The target is the phosphatase-like domain of a beta-lactamase hydrolase-like protein from Gammaproteobacteria, and the binder is an antibody Fv.

Target sequence: MPDSTQDNTQDNLRYIKLTDTVAASPQITADDMSAVAAAGYKIVINNRPDGEAMGQPTSEELRQAAEAAGLEYHYYPLNAFNYPGDDLSAMAALFDDPRGVFAFCRSGTRSSNLWISSRSGDAQGQARQHAQQLGFDVSMSMA

Starting design: VH: QVQLQESGPGLVKPSETLSLTCTVSGFSVSSSYWHWVRQAPGKGLEWLGVIDSKGKTKYNTPFTSRLTISVDTSKNQFSLKLSSVTAADTAVYYCAREIGDGFLHWGQGTLVTVSS VL: EIVLTQSPDFQSVTPKEKVTITCRASQSVDDDLHWYQQKPDQSPKLLIKHASELESGIPSRFSGSGSGTDFTLTINSLEAEDAATYYCQQGLLIPFTFGQGTKLEIK

This is the structural model for those sequences.
């Protein structure tokens, strides 16, 4: 199973582990879904609204690829208007799933902030500090 | 291909309600966010508010008591009403489309003058 | 609310020169900073999205850089048609805000 940090692979899947079971990533392609599964994740969350950029894979295209790779797929589009979306408790349940969650948007920022916002009590502040130390902008989770 | 066109009266009396409609063609209102932005003569751009296809809105803070944005999906239109206008509300009003990567699509703009 | 401060407010420039316009945010906007050009009696035109991504159809002499709080729009080898007012805009948090504008004139 290739590690996304290996320098000599043809697989350029890049992501940051927020926890042992939660990853945040920039945009991925349909072809990346097999690498997501190989990395040990079972759930994919797409936080990027369709049509943000030319050449962006559609949610339907990515759903088909995820399901073909045996992954559970969730489309939960986020932007400045709708953050943190309309069912944060459902997202929290997905992030808590021990099967592992791979969440992505354009840069990973929306996905990492969604994870922070889904934490409760003292865990939210700890998650924010952790994501900030990993290099994410955490401003969306504080608004 | 996507086109936005503002329409409405160009002159409004003080204390009355400014009312504009943006007609969208070449694209459905159902999958985007629809904005109003204005520009006083010789001044900068000021964001007013946004609406989604289900009618949920967010407004800029100074306008929360005076501004109403609405959408009519059957006509592919969204609208602006600004109540209790003064001379300070004289501006070119733009409608704009946004999907998370800035405002690519703008209407041509319509000047609304508030004057007795 | 996030305040965007552009510099300079006005600049008179010679054709073929490199022009730099800055935008400073009162708090981090990540890379959700967009640049627009506006000519007299026209709607704003999107030039750069997400700090550095050139919009389709915009000449390559335009470029953007920065993240967090400090952003730069650069015009390499200015052309006469670039005389306009330029605005930055943040799209990270509602309410969206614009910089006050930078007017460029050709000497």

The target site includes loop residues N79, A80, F81, R106 and D137, along with helix residues T109 and M140. Numbering runs sequentially along each chain rather than following an antibody scheme. All structures and outcomes here are computed predictions, untested by experiment.

## Trial 1: heavy-chain Y33L

Q: Heavy-chain Y33 in CDR-H1 hydrogen-bonds to target N79 and rests against N79 and F81. Would Y33L disrupt binding?

A: No, predicted binding improves greatly, and this becomes the working design. Leucine touches only target F81, while heavy-chain K58 gains a hydrogen bond to that residue's backbone. Removing the bulky ring may let the target loop settle closer.

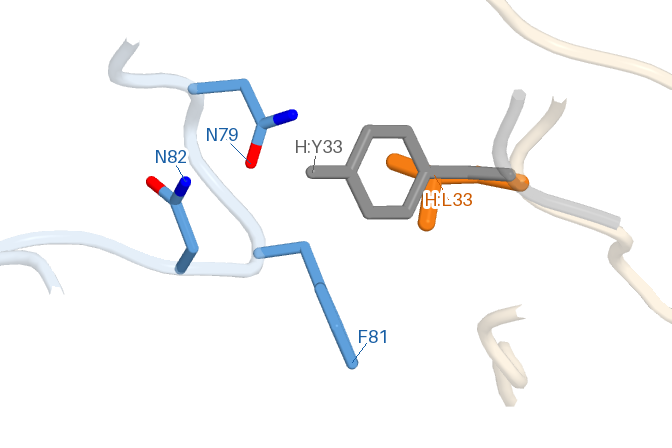
Heavy-chain Y33L, with the old side chain gray, the new one orange, and target N79, F81 and N82 blue. Each close-up shows one of several predicted models, with close polar atoms joined by dashes; only those that persist from model to model count as bonds in the text.

## Trial 2: light-chain H50W

Q: Light-chain H50 in CDR-L2 lies against target R106. If the binder carried H50W, would binding get stronger?

A: No, it is predicted to weaken sharply. Tryptophan still meets target R106, and light-chain D30 gains a hydrogen bond to target S107, but the larger ring probably fits poorly beside the arginine.

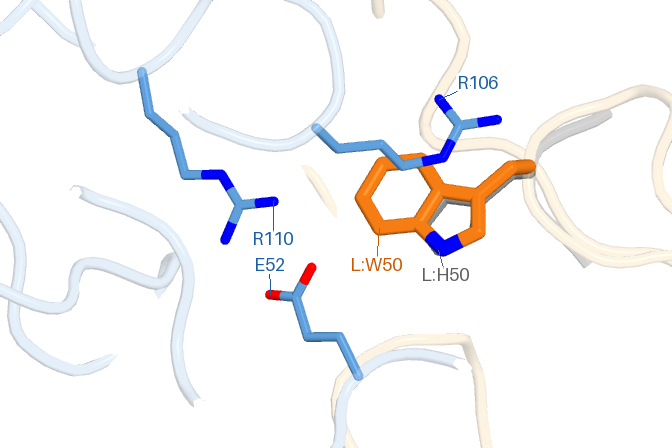
Light-chain H50W with target E52, R106 and R110.

## Trial 3: light-chain S28R and L92N

Q: Light-chain S28 in CDR-L1 hydrogen-bonds to target D137, and light-chain L92 in CDR-L3 contacts target M140. Would S28R with L92N give a stronger or weaker binder?

A: Much weaker, as modelled. Arginine forms a salt bridge with target D137, and asparagine trades M140 for a hydrogen bond to target S139. Lost hydrophobic packing may outweigh these polar gains, though neither substitution is tested alone.

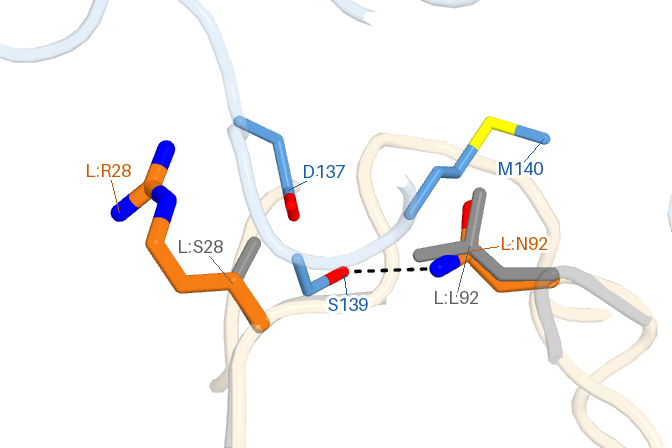
Light-chain S28R and L92N with target D137, S139 and M140.

## Trial 4: heavy-chain I99V and light-chain I94L

Q: Heavy-chain I99 in CDR-H3 grazes target G51 and E52, while light-chain I94 in CDR-L3 sits against target A80 and F81. Do I99V and I94L make the binder stickier?

A: Yes, it is predicted to be stickier, and both join the working design. Each position keeps its partners, and heavy-chain D101 now lies near the like-charged target E52. These contacts do not explain the gain, and neither substitution can be credited alone.

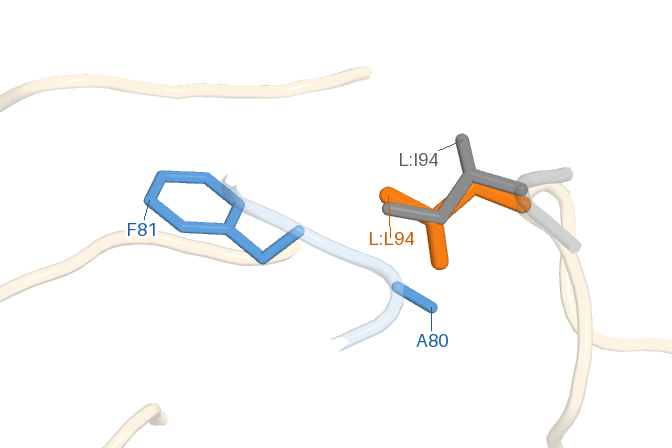
Light-chain I94L with target A80 and F81.

## Trial 5: heavy-chain G100A

Q: Heavy-chain G100 in CDR-H3 just brushes target E52. Would G100A disrupt binding?

A: No, predicted binding looks undisturbed, and the working design keeps glycine. Alanine packs against target E52, and heavy-chain D101 no longer sits near that acid, but light-chain D32 loses a salt bridge to target R106. These effects may cancel.

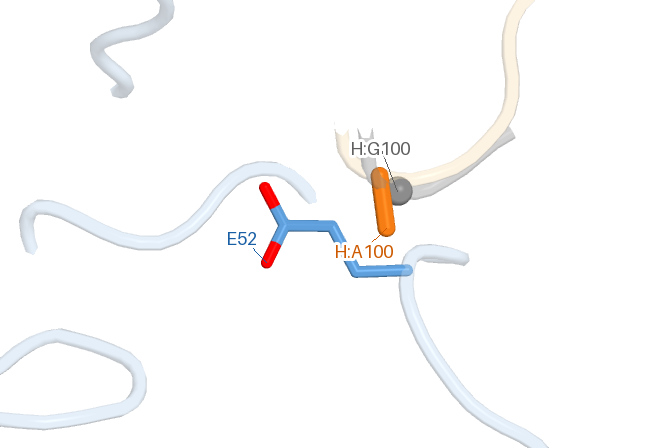
Heavy-chain G100A with target E52.

## Trial 6: heavy-chain K58A

Q: Heavy-chain K58 in CDR-H2 lies along target F81 and hydrogen-bonds to its backbone. With K58A, would binding get stronger?

A: No, it is expected to weaken instead. Alanine still touches target F81, but its side chain cannot donate a hydrogen bond, which likely accounts for the loss.

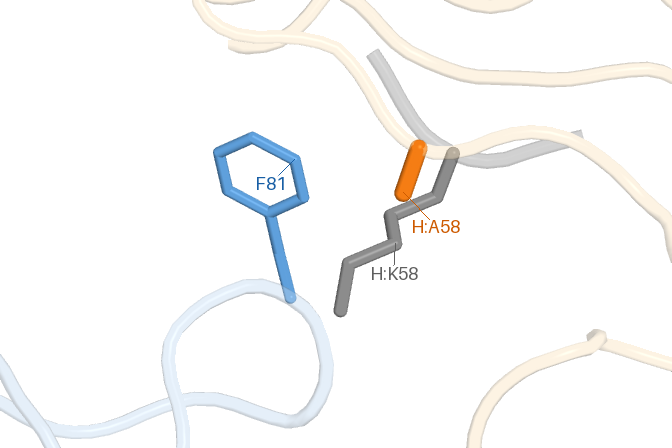
Heavy-chain K58A with target F81.

## Trial 7: light-chain D30F

Q: Light-chain D30 in CDR-L1 hydrogen-bonds to target T109 and contacts both T109 and D137. If D30F were made, would the binder be stronger or weaker?

A: Far weaker in the prediction. The phenylalanine cannot be placed reliably, so its contacts are unknown. A large nonpolar ring plausibly suits this polar patch poorly.

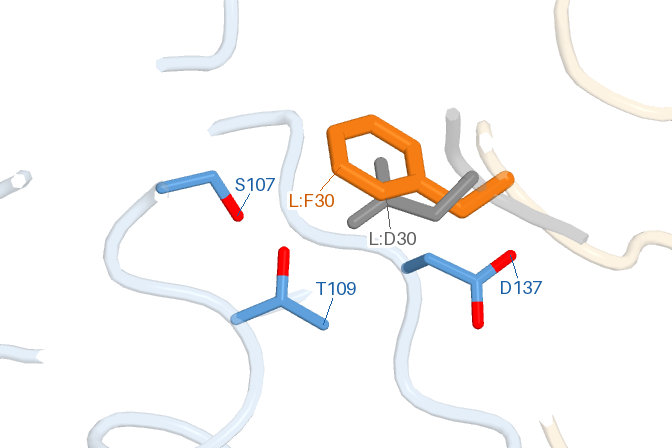
Light-chain D30F with target S107, T109 and D137.

## Trial 8: light-chain V29Y

Q: Light-chain V29 in CDR-L1 hardly reaches target D137. Does V29Y make the binder stickier?

A: No, it is modelled as less sticky. The backbones of light-chain Y29 and D30 now hydrogen-bond to target D137, and light-chain Q27 and D30 bond to target S139 and S107, respectively. However, target D137 loses its bond to light-chain S28 and its packing with D30. Tyrosine seems to rearrange the loop at a cost the new bonds do not repay.

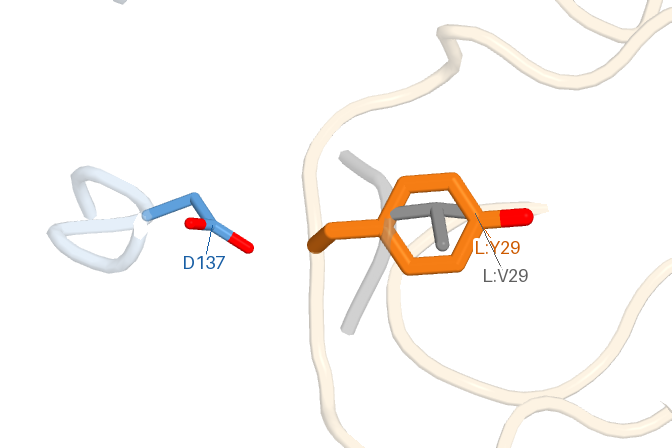
Light-chain V29Y with target D137.

## Trial 9: heavy-chain G100K

Q: Heavy-chain G100 makes only glancing contact with target E52. Would G100K disrupt binding?

A: Yes, predicted binding is severely disrupted. Lysine presses against target G51 and E52 without forming a salt bridge. It may crowd the loop and partly bury an unpaired charge.

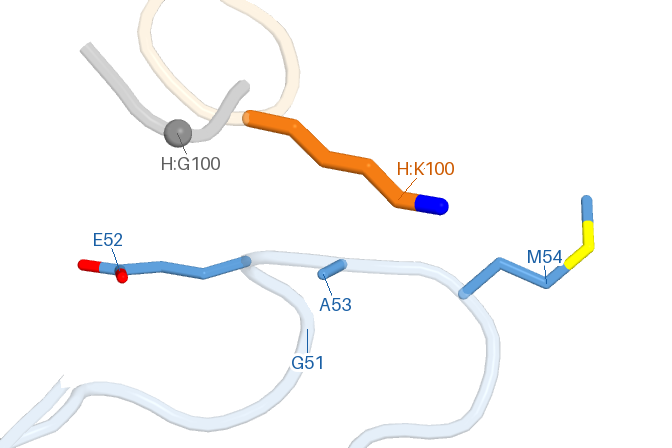
Heavy-chain G100K with target G51, E52, A53 and M54.

## Trial 10: heavy-chain K56Q

Q: Heavy-chain K56 in CDR-H2 rests against target F81. If the binder carried K56Q, would binding get stronger?

A: No, computed binding stays about the same, and lysine is retained. Glutamine only skims target F81, while light-chain L93 picks up target A143. This lysine's contact appears to contribute little.

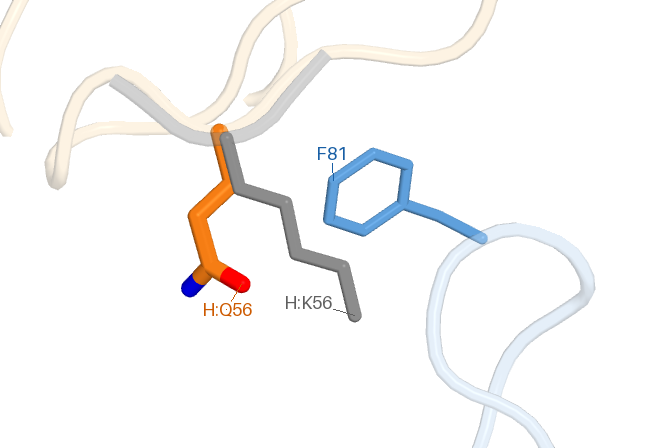
Heavy-chain K56Q with target F81.

## Trial 11: heavy-chain G102I

Q: Heavy-chain G102 in CDR-H3 has no consistent target contact. Would G102I give a stronger or weaker binder?

A: Stronger, by prediction, and it enters the working design. Isoleucine also lacks a consistent contact, but heavy-chain V99 now packs against target E52. Heavy-chain D101 leaves that acid's vicinity and hydrogen-bonds to the backbone of target A80, and light-chain H50 bonds to target R106. Replacing flexible glycine may hold CDR-H3 in a better-fitting shape.

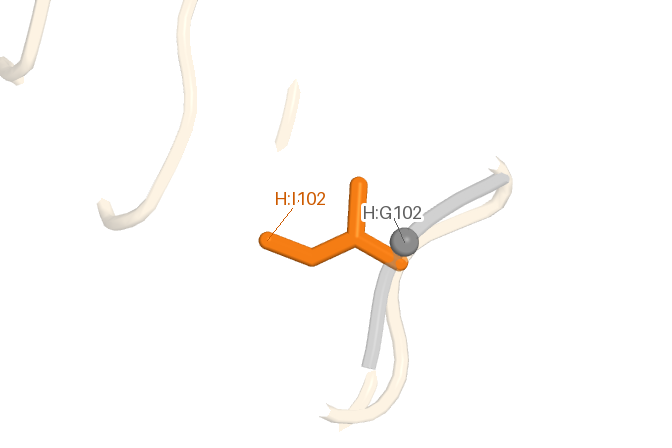
Heavy-chain G102I, with no target residue close enough to draw.

## Trial 12: heavy-chain D101E and light-chain D31A

Q: Heavy-chain D101 in CDR-H3 touches target A80 and bonds to its backbone, while light-chain D31 in CDR-L1 forms a salt bridge with target R106. Do D101E and D31A make the binder stickier?

A: No, it is predicted to be less sticky. Glutamate keeps the A80 contacts and reaches target N79, but approaches the negative target E52. Alanine scarcely meets target R106, which gains a salt bridge with light-chain E53, and light-chain D30 eases away from the charge of target D137. The new repulsion, the lost bridge or both could be responsible.

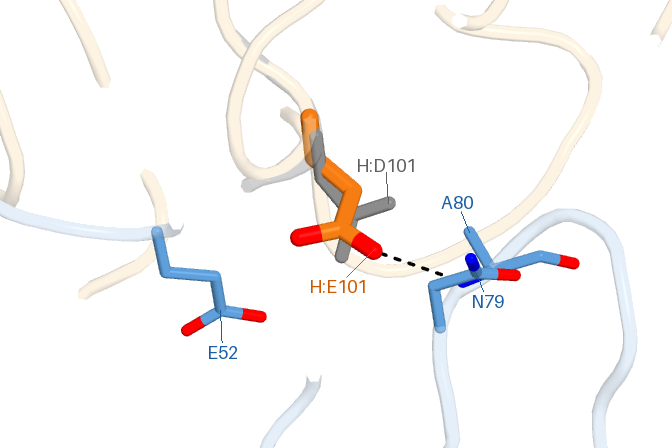
Heavy-chain D101E with target E52, N79 and A80.

## Trial 13: light-chain S28N and L94I

Q: Light-chain S28 hydrogen-bonds to target D137, and light-chain L94 contacts target A80 and F81. Would S28N with L94I disrupt binding?

A: Yes, modelled binding weakens. Asparagine keeps the bond and adds packing against target D137, whose charge is no longer close to light-chain D30. Isoleucine keeps both partners. The contacts offer no clear explanation, and the two effects cannot be separated.

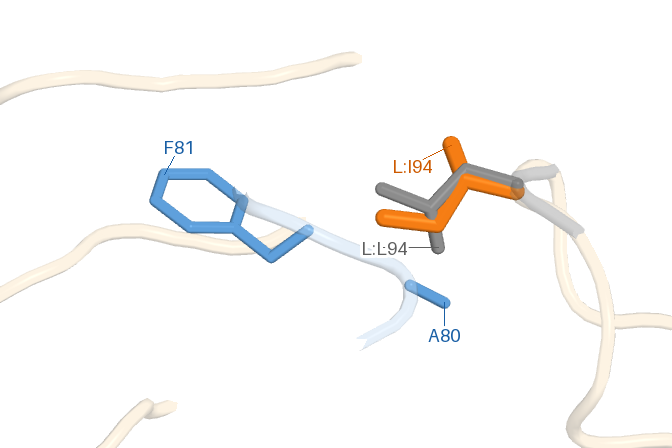
Light-chain L94I with target A80 and F81.

## Trial 14: heavy-chain G100S

Q: Heavy-chain G100 lightly touches target E52. With G100S, would binding get stronger?

A: No, it is predicted to weaken greatly, although serine contacts target E52 and hydrogen-bonds to it. Since alanine is tolerated, burying a polar group may be the problem. Alternatively, the loop may have less room now that it carries heavy-chain I102.

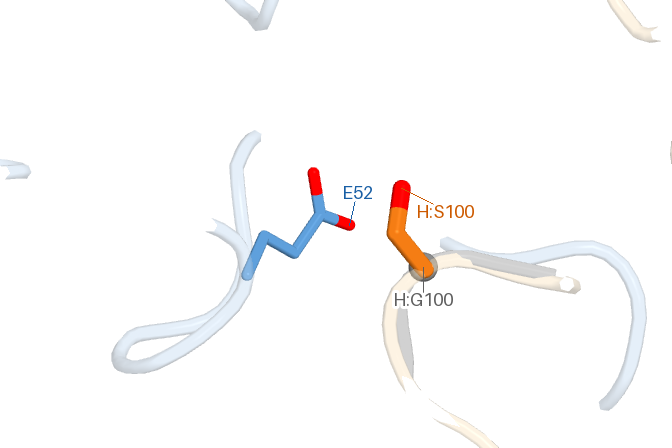
Heavy-chain G100S with target E52.

## Trial 15: light-chain L92V and L93P

Q: Light-chain L92 and L93 in CDR-L3 lie against target M140, and L93 also reaches target A143. Would L92V with L93P give a stronger or weaker binder?

A: Much weaker, as computed. Valine keeps target M140, but proline loses both partners and only grazes target A80 and S139. Reduced hydrophobic contact or a distorted backbone could explain this, though neither substitution is isolated.

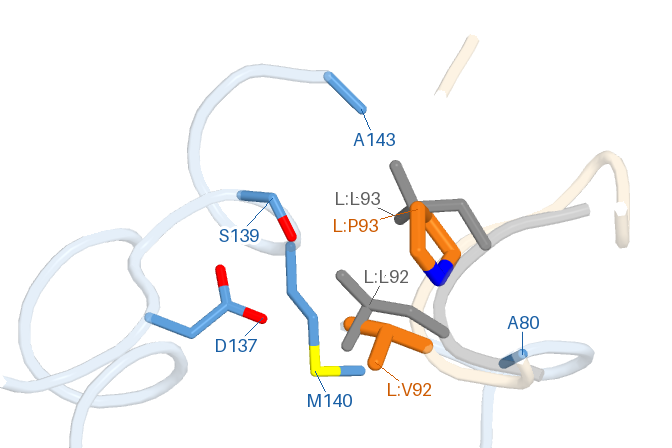
Light-chain L92V and L93P with target A80, D137, S139, M140 and A143.

## Trial 16: heavy-chain L33D

Q: Heavy-chain L33 in CDR-H1 sits against target F81. Does L33D make the binder stickier?

A: No, it is predicted to be about equally sticky, so leucine stays. Aspartate exchanges the F81 contact for a hydrogen bond to target N79, and heavy-chain K58 loses its bond to target F81. With leucine and aspartate comparable, avoiding tyrosine's bulk may matter more than polarity here.

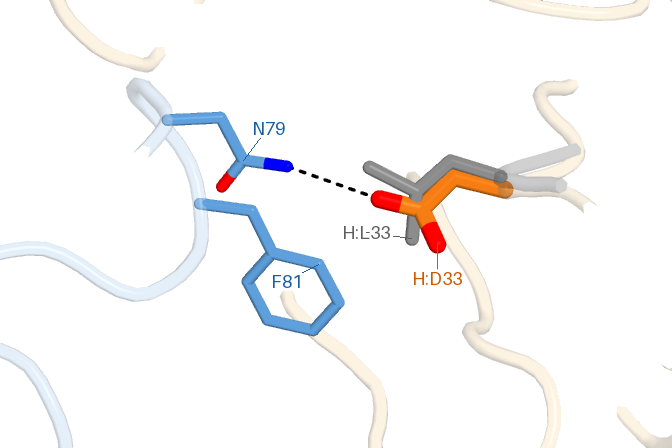
Heavy-chain L33D with target N79 and F81.

## Trial 17: light-chain H50S

Q: Light-chain H50 both lies against target R106 and hydrogen-bonds to it. Would H50S disrupt binding?

A: Yes, predicted binding weakens. Serine hardly reaches target R106. Taken with the tryptophan result, this suggests that histidine's intermediate size and polar ring suit the position.

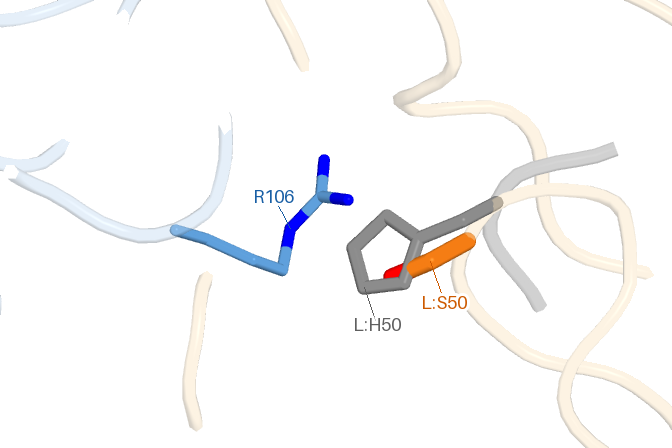
Light-chain H50S with target R106.

## What the predictions favor

The best design carries heavy-chain Y33L, I99V and G102I with light-chain I94L. It is predicted to bind far better than the start, with a confidently modelled interface.

Final design: VH: QVQLQESGPGLVKPSETLSLTCTVSGFSVSSSLWHWVRQAPGKGLEWLGVIDSKGKTKYNTPFTSRLTISVDTSKNQFSLKLSSVTAADTAVYYCAREVGDIFLHWGQGTLVTVSS VL: EIVLTQSPDFQSVTPKEKVTITCRASQSVDDDLHWYQQKPDQSPKLLIKHASELESGIPSRFSGSGSGTDFTLTINSLEAEDAATYYCQQGLLLPFTFGQGTKLEIK

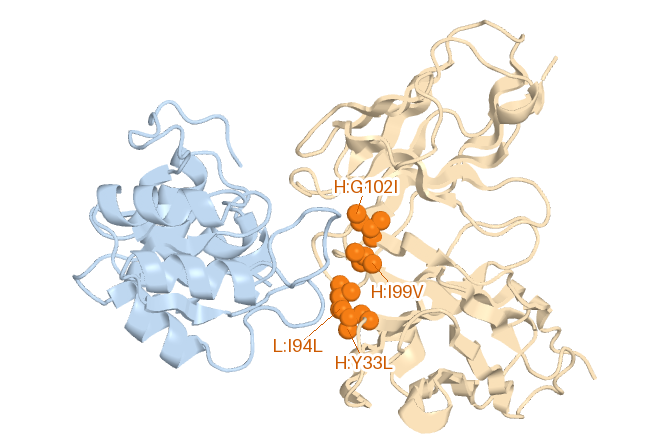
The final complex, with the target pale blue, the binder pale orange and side chains that differ from the start as orange spheres.

Around target A80 and F81, the predictions favor hydrophobic contact from light-chain L94 and F96, with heavy-chain K58 and D101 hydrogen-bonding to the target backbone. Heavy-chain V50, D52 and the replaceable K56 also line F81, and heavy-chain position 33 does best with a medium-sized side chain.

On the light-chain side, the favored design meets target R106 with acidic D31 and D32 and the ring of H50. It offers small polar S28 and D30 to the patch around target T109 and D137, and covers target M140 with hydrophobic L92 and L93. In CDR-H3, the predictions favor glycine at heavy-chain position 100, where alanine is the only tolerated replacement tried, and isoleucine at 102, which seems to act indirectly.

The predictions argue against large aromatics at heavy-chain position 33 and light-chain positions 29, 30 and 50, against lysine or serine at heavy-chain 100, and against trimming heavy-chain K58 or light-chain H50. An added hydrogen bond or salt bridge is no assurance of better predicted binding, particularly when existing packing is lost.